The target is a DUF977 family protein from Gammaproteobacteria.

Target sequence: MSAVERREYVYAVIRITRHQGRLTTAEAMNKLGLSRATVQRYFSEAEATGEVVRHGRLGLFRDQRAVIDFDMKRFGVVP

Starting nanobody (VHH), numbered sequentially along the chain: QVQLQESGGGLVQPGGSLRLSCAASGYDYGILGMNWVRQAPGEGREWVSGIHWINGKTYYADSVKGRFTIARDNVKNTLYLLMDSLKSDDTAVYYCARGLYITDDVSEFVYWGQGTQVTVSS

Predicted structure:
Amino acid sequence: MSAVERREYVYAVIRITRHQGRLTTAEAMNKLGLSRATVQRYFSEAEATGEVVRHGRLGLFRDQRAVIDFDMKRFGVVP
Amino acid sequence: QVQLQESGGGLVQPGGSLRLSCAASGYDYGILGMNWVRQAPGEGREWVSGIHWINGKTYYADSVKGRFTIARDNVKNTLYLLMDSLKSDDTAVYYCARGLYITDDVSEFVYWGQGTQVTVSS
């Protein structure tokens, strides 16, 4: 995988996450045609840019607000 | 950041061939789906074909499979649609469009060209 191709995939991860709010590992594997290991590396690179937020095994989120909203919903807290 | 311009449309007889081109100017990262979409008079937009920008895998609607070929020239930053065995049902305005990932859902596409007319009649 060339450095140019890696950059394109990392940007794709960022763009998809920001477009739809959240991106899971399984979803990225399917949409991008990548292995789990490769997706995990690109998620780490995407997180490092500061453009998206990683929430453990729950995947990438658009920003910290999206993380908070997600946690509030799954724990039954209405803002 | 990306402008798309189609060309190569025209009038052709049934059974004929055309090559459509889509020149791209500008650049935007993370846009992995390149597509052709068509719209016949009075109809909605119909996805025709797509190609993955990086791995080059190609995809076709059932209605065009075996007759149309999508291709990309990385040097010219140009997308092509080679149309063979044209039928009257292929008459439409053809657009190139780009999406974040491979999909046949035209509502997901983020950049659109202006379109080129293809007319198939005797």

All structures and binding outcomes described here are computational predictions, and none has been measured experimentally.

Trial 1 makes the substitution D28→E in the binder's CDR1, where the aspartate forms a salt bridge with target R15. Computed binding goes up, and the variant becomes the incumbent, the design on which further substitutions are made. E28 keeps the salt bridge, while binder W53 loses its contact with target E8 and binder I54 its contact with target Y9. The longer side chain may reach the arginine with less strain.

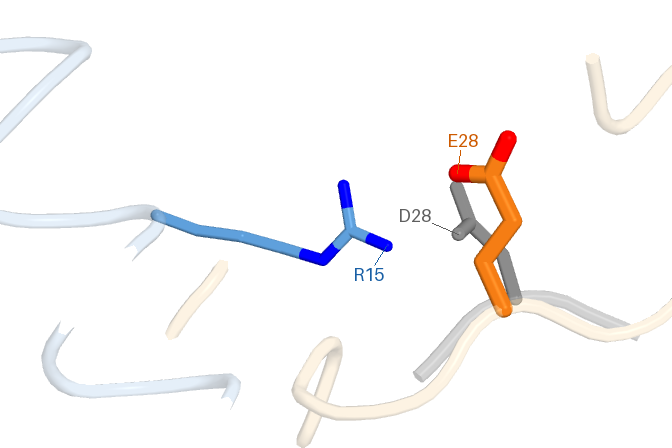
D28→E beside target R15, with the old side chain in gray, the new one in orange and the target in blue. Throughout, dashed lines are the polar contacts of just the one model drawn; some don't hold up in repeat predictions, and the text doesn't count them.

Trial 2 tests Y29→R in CDR1. The tyrosine lies against target R7, E8 and Y11, hydrogen-bonds to R7 and has a backbone hydrogen bond with R15. The variant is a poorer predicted binder and is set aside. R29 retains the backbone bond and the packing with E8 and Y11, and gains a salt bridge to E8, while binder E28 now also rests against R15. However, R29 sits close to the positive R7, and repulsion in place of aromatic packing probably outweighs these additions.

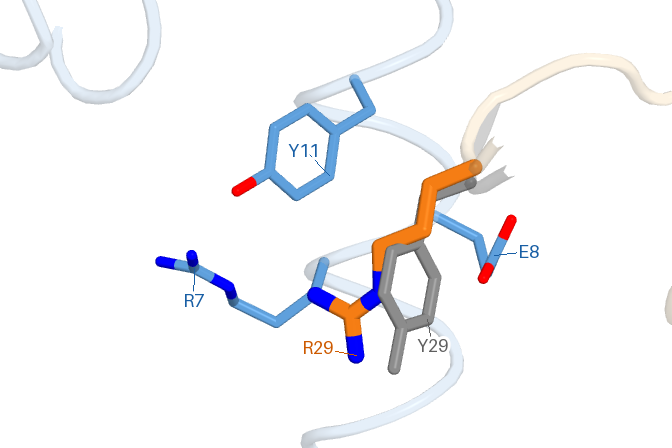
Y29→R with target R7, E8 and Y11.

Trial 3 combines L32→W in CDR1 with L100→D in CDR3. Binder L32 touches target Y9 and A12, and L100 touches target R15, I16 and H19. The predicted loss is large, and the incumbent stands. The variant cannot be placed reliably on the target. Either a bulky ring at 32 or a charge on the hydrophobic I16 could be responsible, and this trial does not separate them.

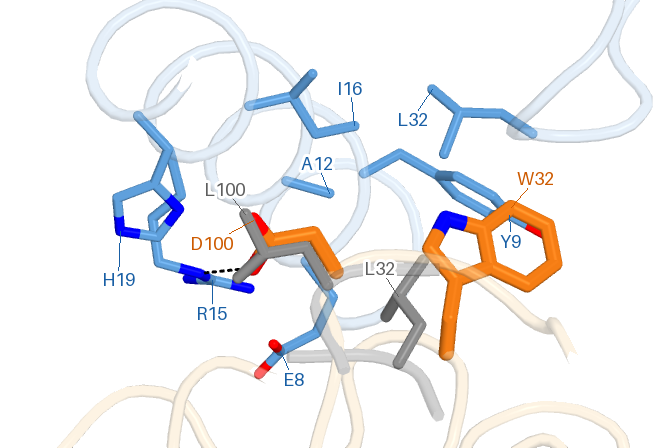
Binder L32→W and L100→D with target E8, Y9, A12, R15, I16 and H19.

Trial 4 pairs L32→K with Y101→H. The leucine contacts target Y9 and A12, while Y101 in CDR3 rests against target I16 and K31 and hydrogen-bonds to the latter. Computed binding goes down sharply, so neither substitution is kept. No dependable binding arrangement emerges. Burying a lysine or shrinking the aromatic side chain could each disrupt the packing.

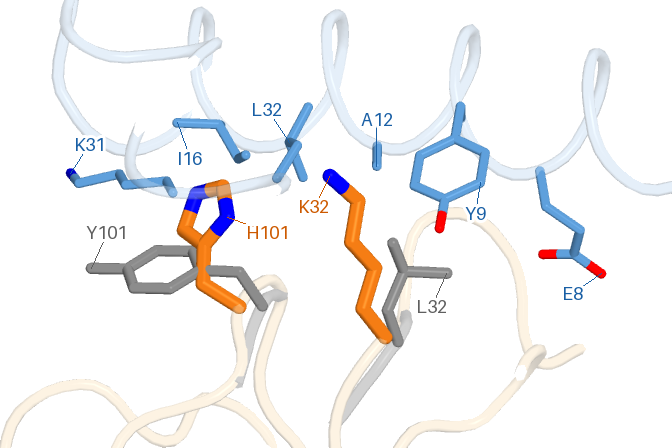
Binder L32→K and Y101→H laid onto the incumbent's pose, near target Y9, A12, I16 and K31.

Trial 5 changes CDR2 with W53→K and I54→V. W53 has no persistent target contact in the incumbent, and I54 touches target E5 and E8. The result is a predicted gain, and both substitutions enter the incumbent. K53 lies against E8 and forms a salt bridge with it, and V54 reaches target Y9 as well as E5 and E8. Elsewhere, binder L32 picks up E8 and binder H52 picks up Y9, although Y101 loses its hydrogen bond to target K31. Less bulk may let the loop settle closer to the helix, but neither substitution can be credited alone.

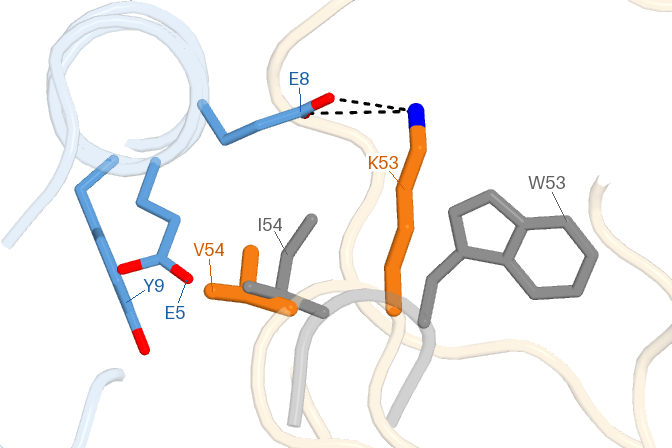
W53→K and I54→V with target E5, E8 and Y9.

Trial 6 introduces G30→F in CDR1, where the glycine makes a backbone hydrogen bond to target E8. This is a far poorer predicted binder, and it is discarded. The complex has no well-defined pose. The backbone probably runs too close to the target helix here to leave room for a ring.

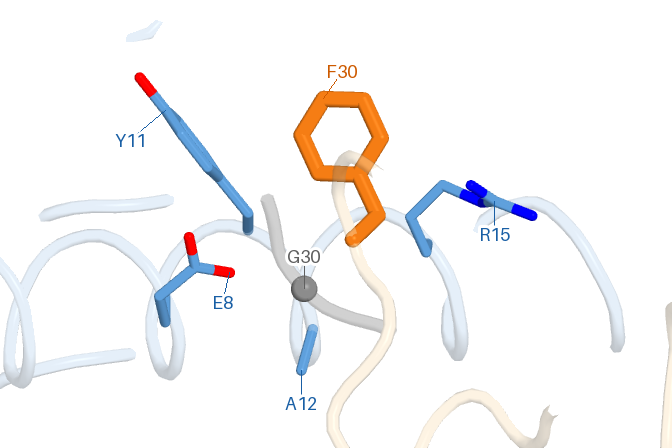
G30→F with target E8, Y11, A12 and R15.

Trial 7 applies G30→D and K53→G together. Both original residues engage target E8, the glycine through its backbone and the lysine through packing and a salt bridge. A large predicted loss leaves the incumbent in place. The pose is too uncertain to assign contacts. Aspartate would add bulk and negative charge near E8, and glycine at 53 might loosen CDR2, but their shares are unknown.

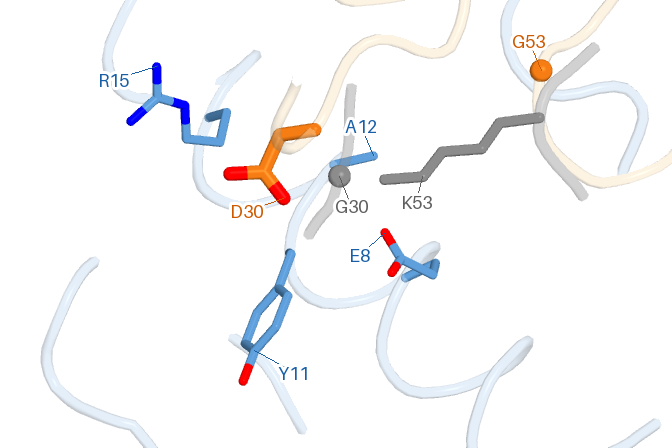
G30→D and K53→G with target E8, Y11, A12 and R15.

Trial 8 makes L32→I and V110→W. Binder L32 now touches target E8, Y9 and A12, whereas V110 in CDR3 makes no consistent contact. Computed binding goes down, and the pair is dropped. I32 keeps E8 and A12 but loses Y9, W110 reaches target H19, and binder H52 gains a hydrogen bond to the backbone of the target's own L32. Isoleucine's branching may fit this surface less well, though a cost from the tryptophan cannot be excluded.

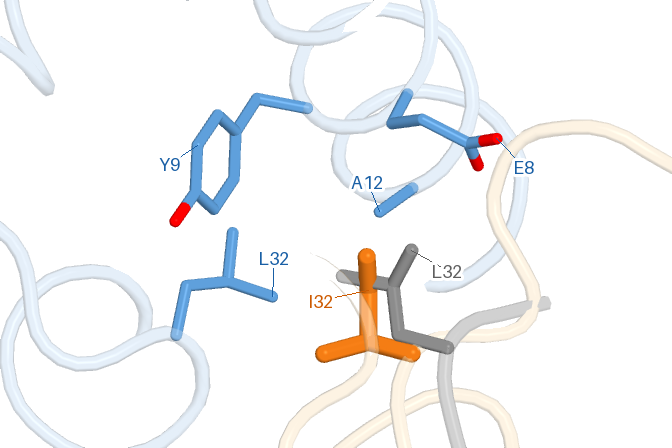
Binder L32→I with target E8, Y9, A12 and L32.

Trial 9 tests K53→A, replacing the lysine that lies against target E8 and pairs with its charge. Computed binding is essentially unchanged, and the incumbent retains K53. A53 has no lasting contact with the target, so the salt bridge appears to contribute little, as is common for charge pairs exposed to water. The gain in trial 5 may therefore owe more to removing the tryptophan or to V54.

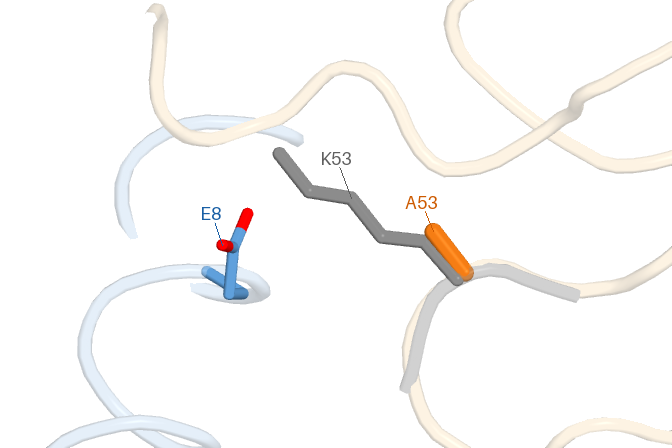
K53→A beside target E8.

Trial 10 makes L32→W alone, at the binder leucine that contacts target E8, Y9 and A12. Computed binding goes down steeply, and leucine stays. No reliable complex is predicted, probably because the indole is too large for the space over A12. This substitution is thus enough to cause a loss like that in trial 3, which leaves the effect of L100→D unresolved.

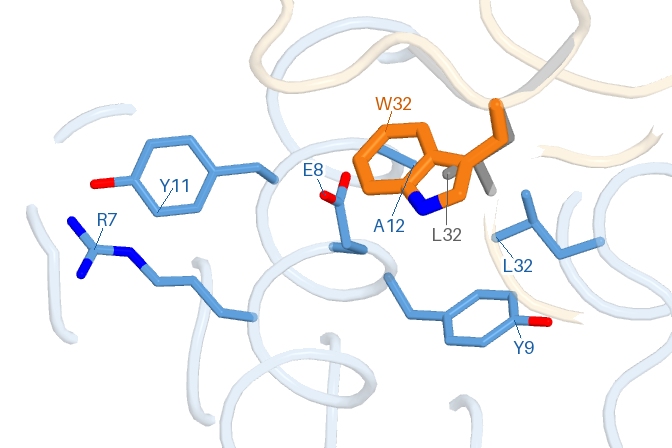
Binder L32→W laid onto the incumbent's pose, with target R7, E8, Y9, Y11, A12 and L32.

Trial 11 returns to the lysine paired with target E8, this time with K53→L. The variant is a poorer predicted binder and is not carried forward. L53 still touches E8 but cannot form a salt bridge. Alanine also lacks that bridge and is tolerated, so the likelier cost is a larger nonpolar group pressed against the carboxylate, limiting its access to water.

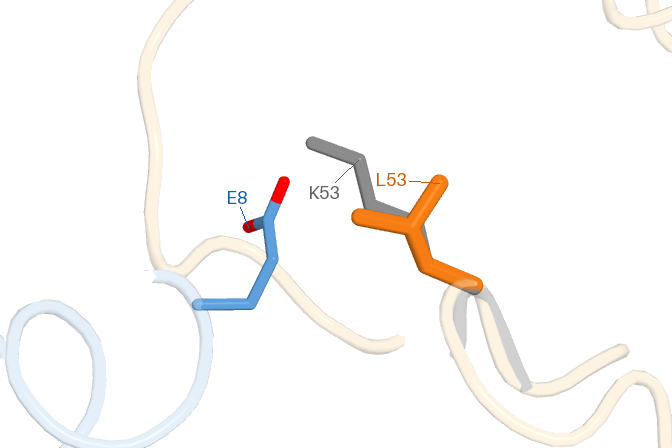
K53→L beside target E8.

Trial 12 makes V54→S in CDR2, where valine sits against target E5, E8 and Y9. A predicted loss follows, and valine is retained. S54 touches only E5, although binder H52 gains a hydrogen bond to Y9. Serine seems too small and polar to replace the valine's packing.

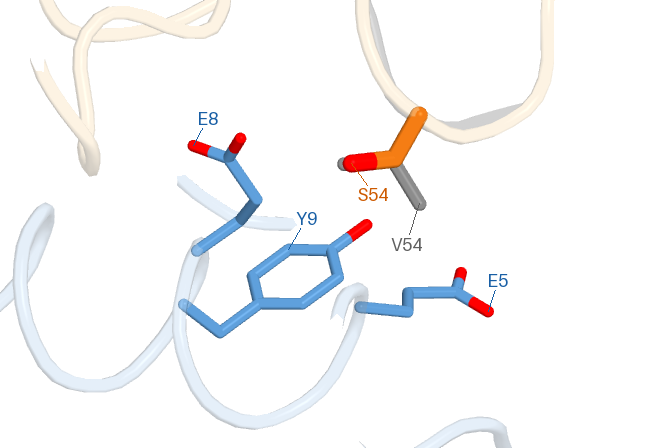
V54→S with target E5, E8 and Y9.

Trial 13 tests G30→R at the glycine whose backbone bonds to target E8. The predicted loss is large, and the incumbent is unchanged. The binder has no settled position on the target. Arginine could in principle pair with E8, yet it fares like phenylalanine and the aspartate-containing variant. This suggests a need for glycine's small size or backbone flexibility, regardless of charge.

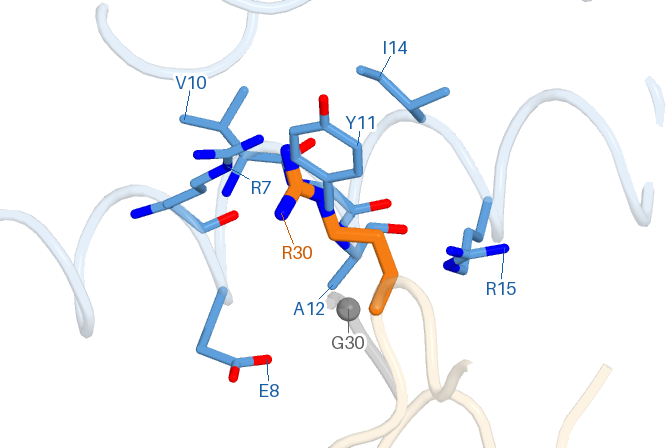
G30→R laid onto the incumbent's pose, with target residues including R7, E8, Y11, A12 and R15.

Trial 14 introduces V54→E at the valine contacting target E5, E8 and Y9. The variant is a much poorer predicted binder and is rejected. E54 touches E5 and E8 but not Y9, and its charge lies close to that of E8. Binder L32 and K53 both lose their packing against E8, while binder H52 gains a hydrogen bond to Y9. Repulsion from this acidic patch plausibly explains why glutamate costs more than serine.

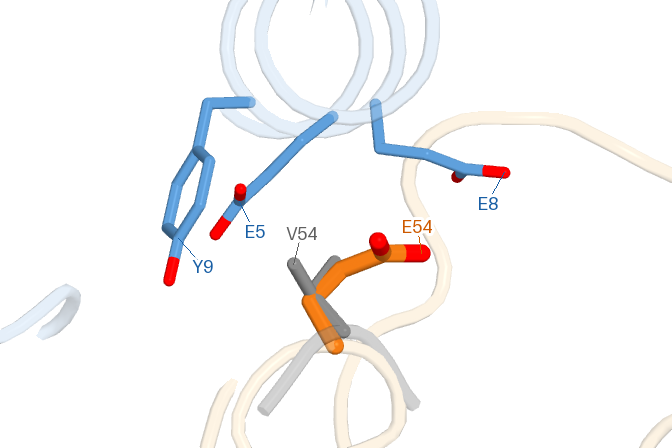
V54→E with target E5, E8 and Y9.

Trial 15 makes H52→I in CDR2, where the histidine leans on target Y9. Computed binding goes down, so histidine remains. I52 makes no sustained target contact, suggesting that a flat ring meets the tyrosine in a way that a branched aliphatic side chain does not.

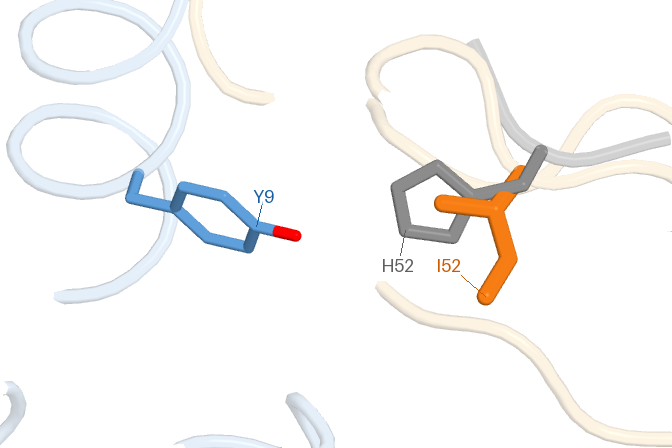
H52→I beside target Y9.

Trial 16 combines Y29→F with K53→L. In the incumbent, Y29 lies against target R7, E8 and Y11 and has a backbone hydrogen bond with R15, while K53 touches and pairs with E8. The outcome is a predicted loss, and neither substitution is adopted. F29 preserves the tyrosine's contacts, whereas L53 only grazes E8. K53→L is unfavorable alone and may account for the result, so the trial does not establish a need for the tyrosine hydroxyl.

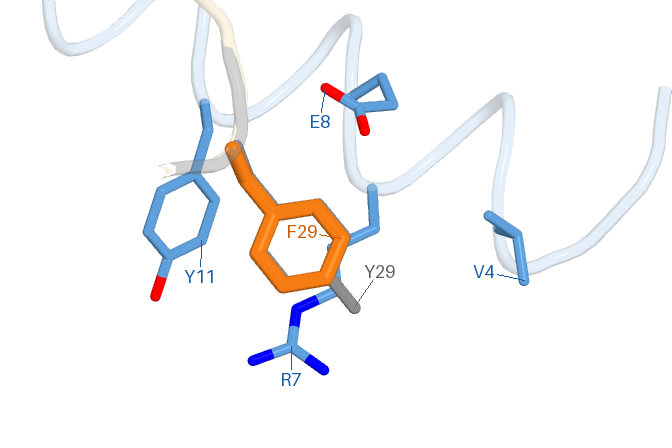
Y29→F with target V4, R7, E8 and Y11.

The best design overall is the incumbent from trial 5, carrying D28→E, W53→K and I54→V. It is a far better predicted binder than the starting nanobody, and its interface is modelled with moderate confidence.

Final sequence: QVQLQESGGGLVQPGGSLRLSCAASGYEYGILGMNWVRQAPGEGREWVSGIHKVNGKTYYADSVKGRFTIARDNVKNTLYLLMDSLKSDDTAVYYCARGLYITDDVSEFVYWGQGTQVTVSS

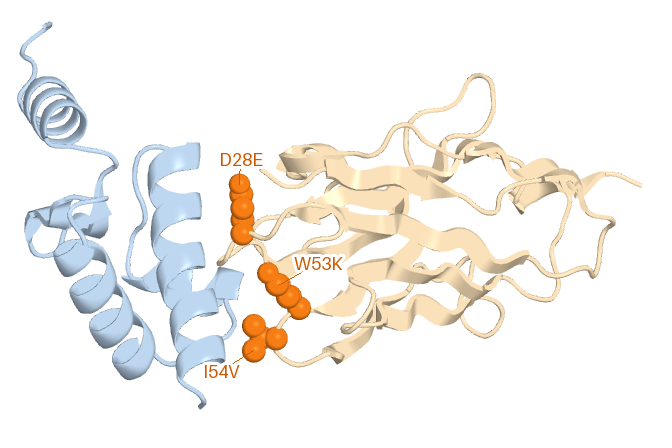
The final complex, with the target in pale blue, the binder in pale orange and the side chains that differ from the start as orange spheres.

The predictions favor a binder that fits closely against the target's helical surface around E8, Y9, A12 and R15. In CDR1, they favor glutamate at 28 to pair with target R15, an aromatic ring at 29 against R7 and Y11, glycine at 30 with its backbone bonded to E8, and leucine at 32 over Y9 and A12. In CDR2, they favor histidine at 52 against target Y9 and a compact hydrophobic residue, valine, at 54, while lysine and alanine serve about equally at 53. Binder Y27 hydrogen-bonds to target E8, and binder L100 and Y101 cover the area around target I16, but no trial isolates their contributions.

The substitutions to avoid, on these predictions, are any of the tested side chains at binder position 30, tryptophan at 32, leucine at 53 and a small polar residue at 54. Like charges are also disfavored, whether positive at 29 beside target R7 or negative at 54 beside target E8. Close packing appears to matter more than an added salt bridge to E8.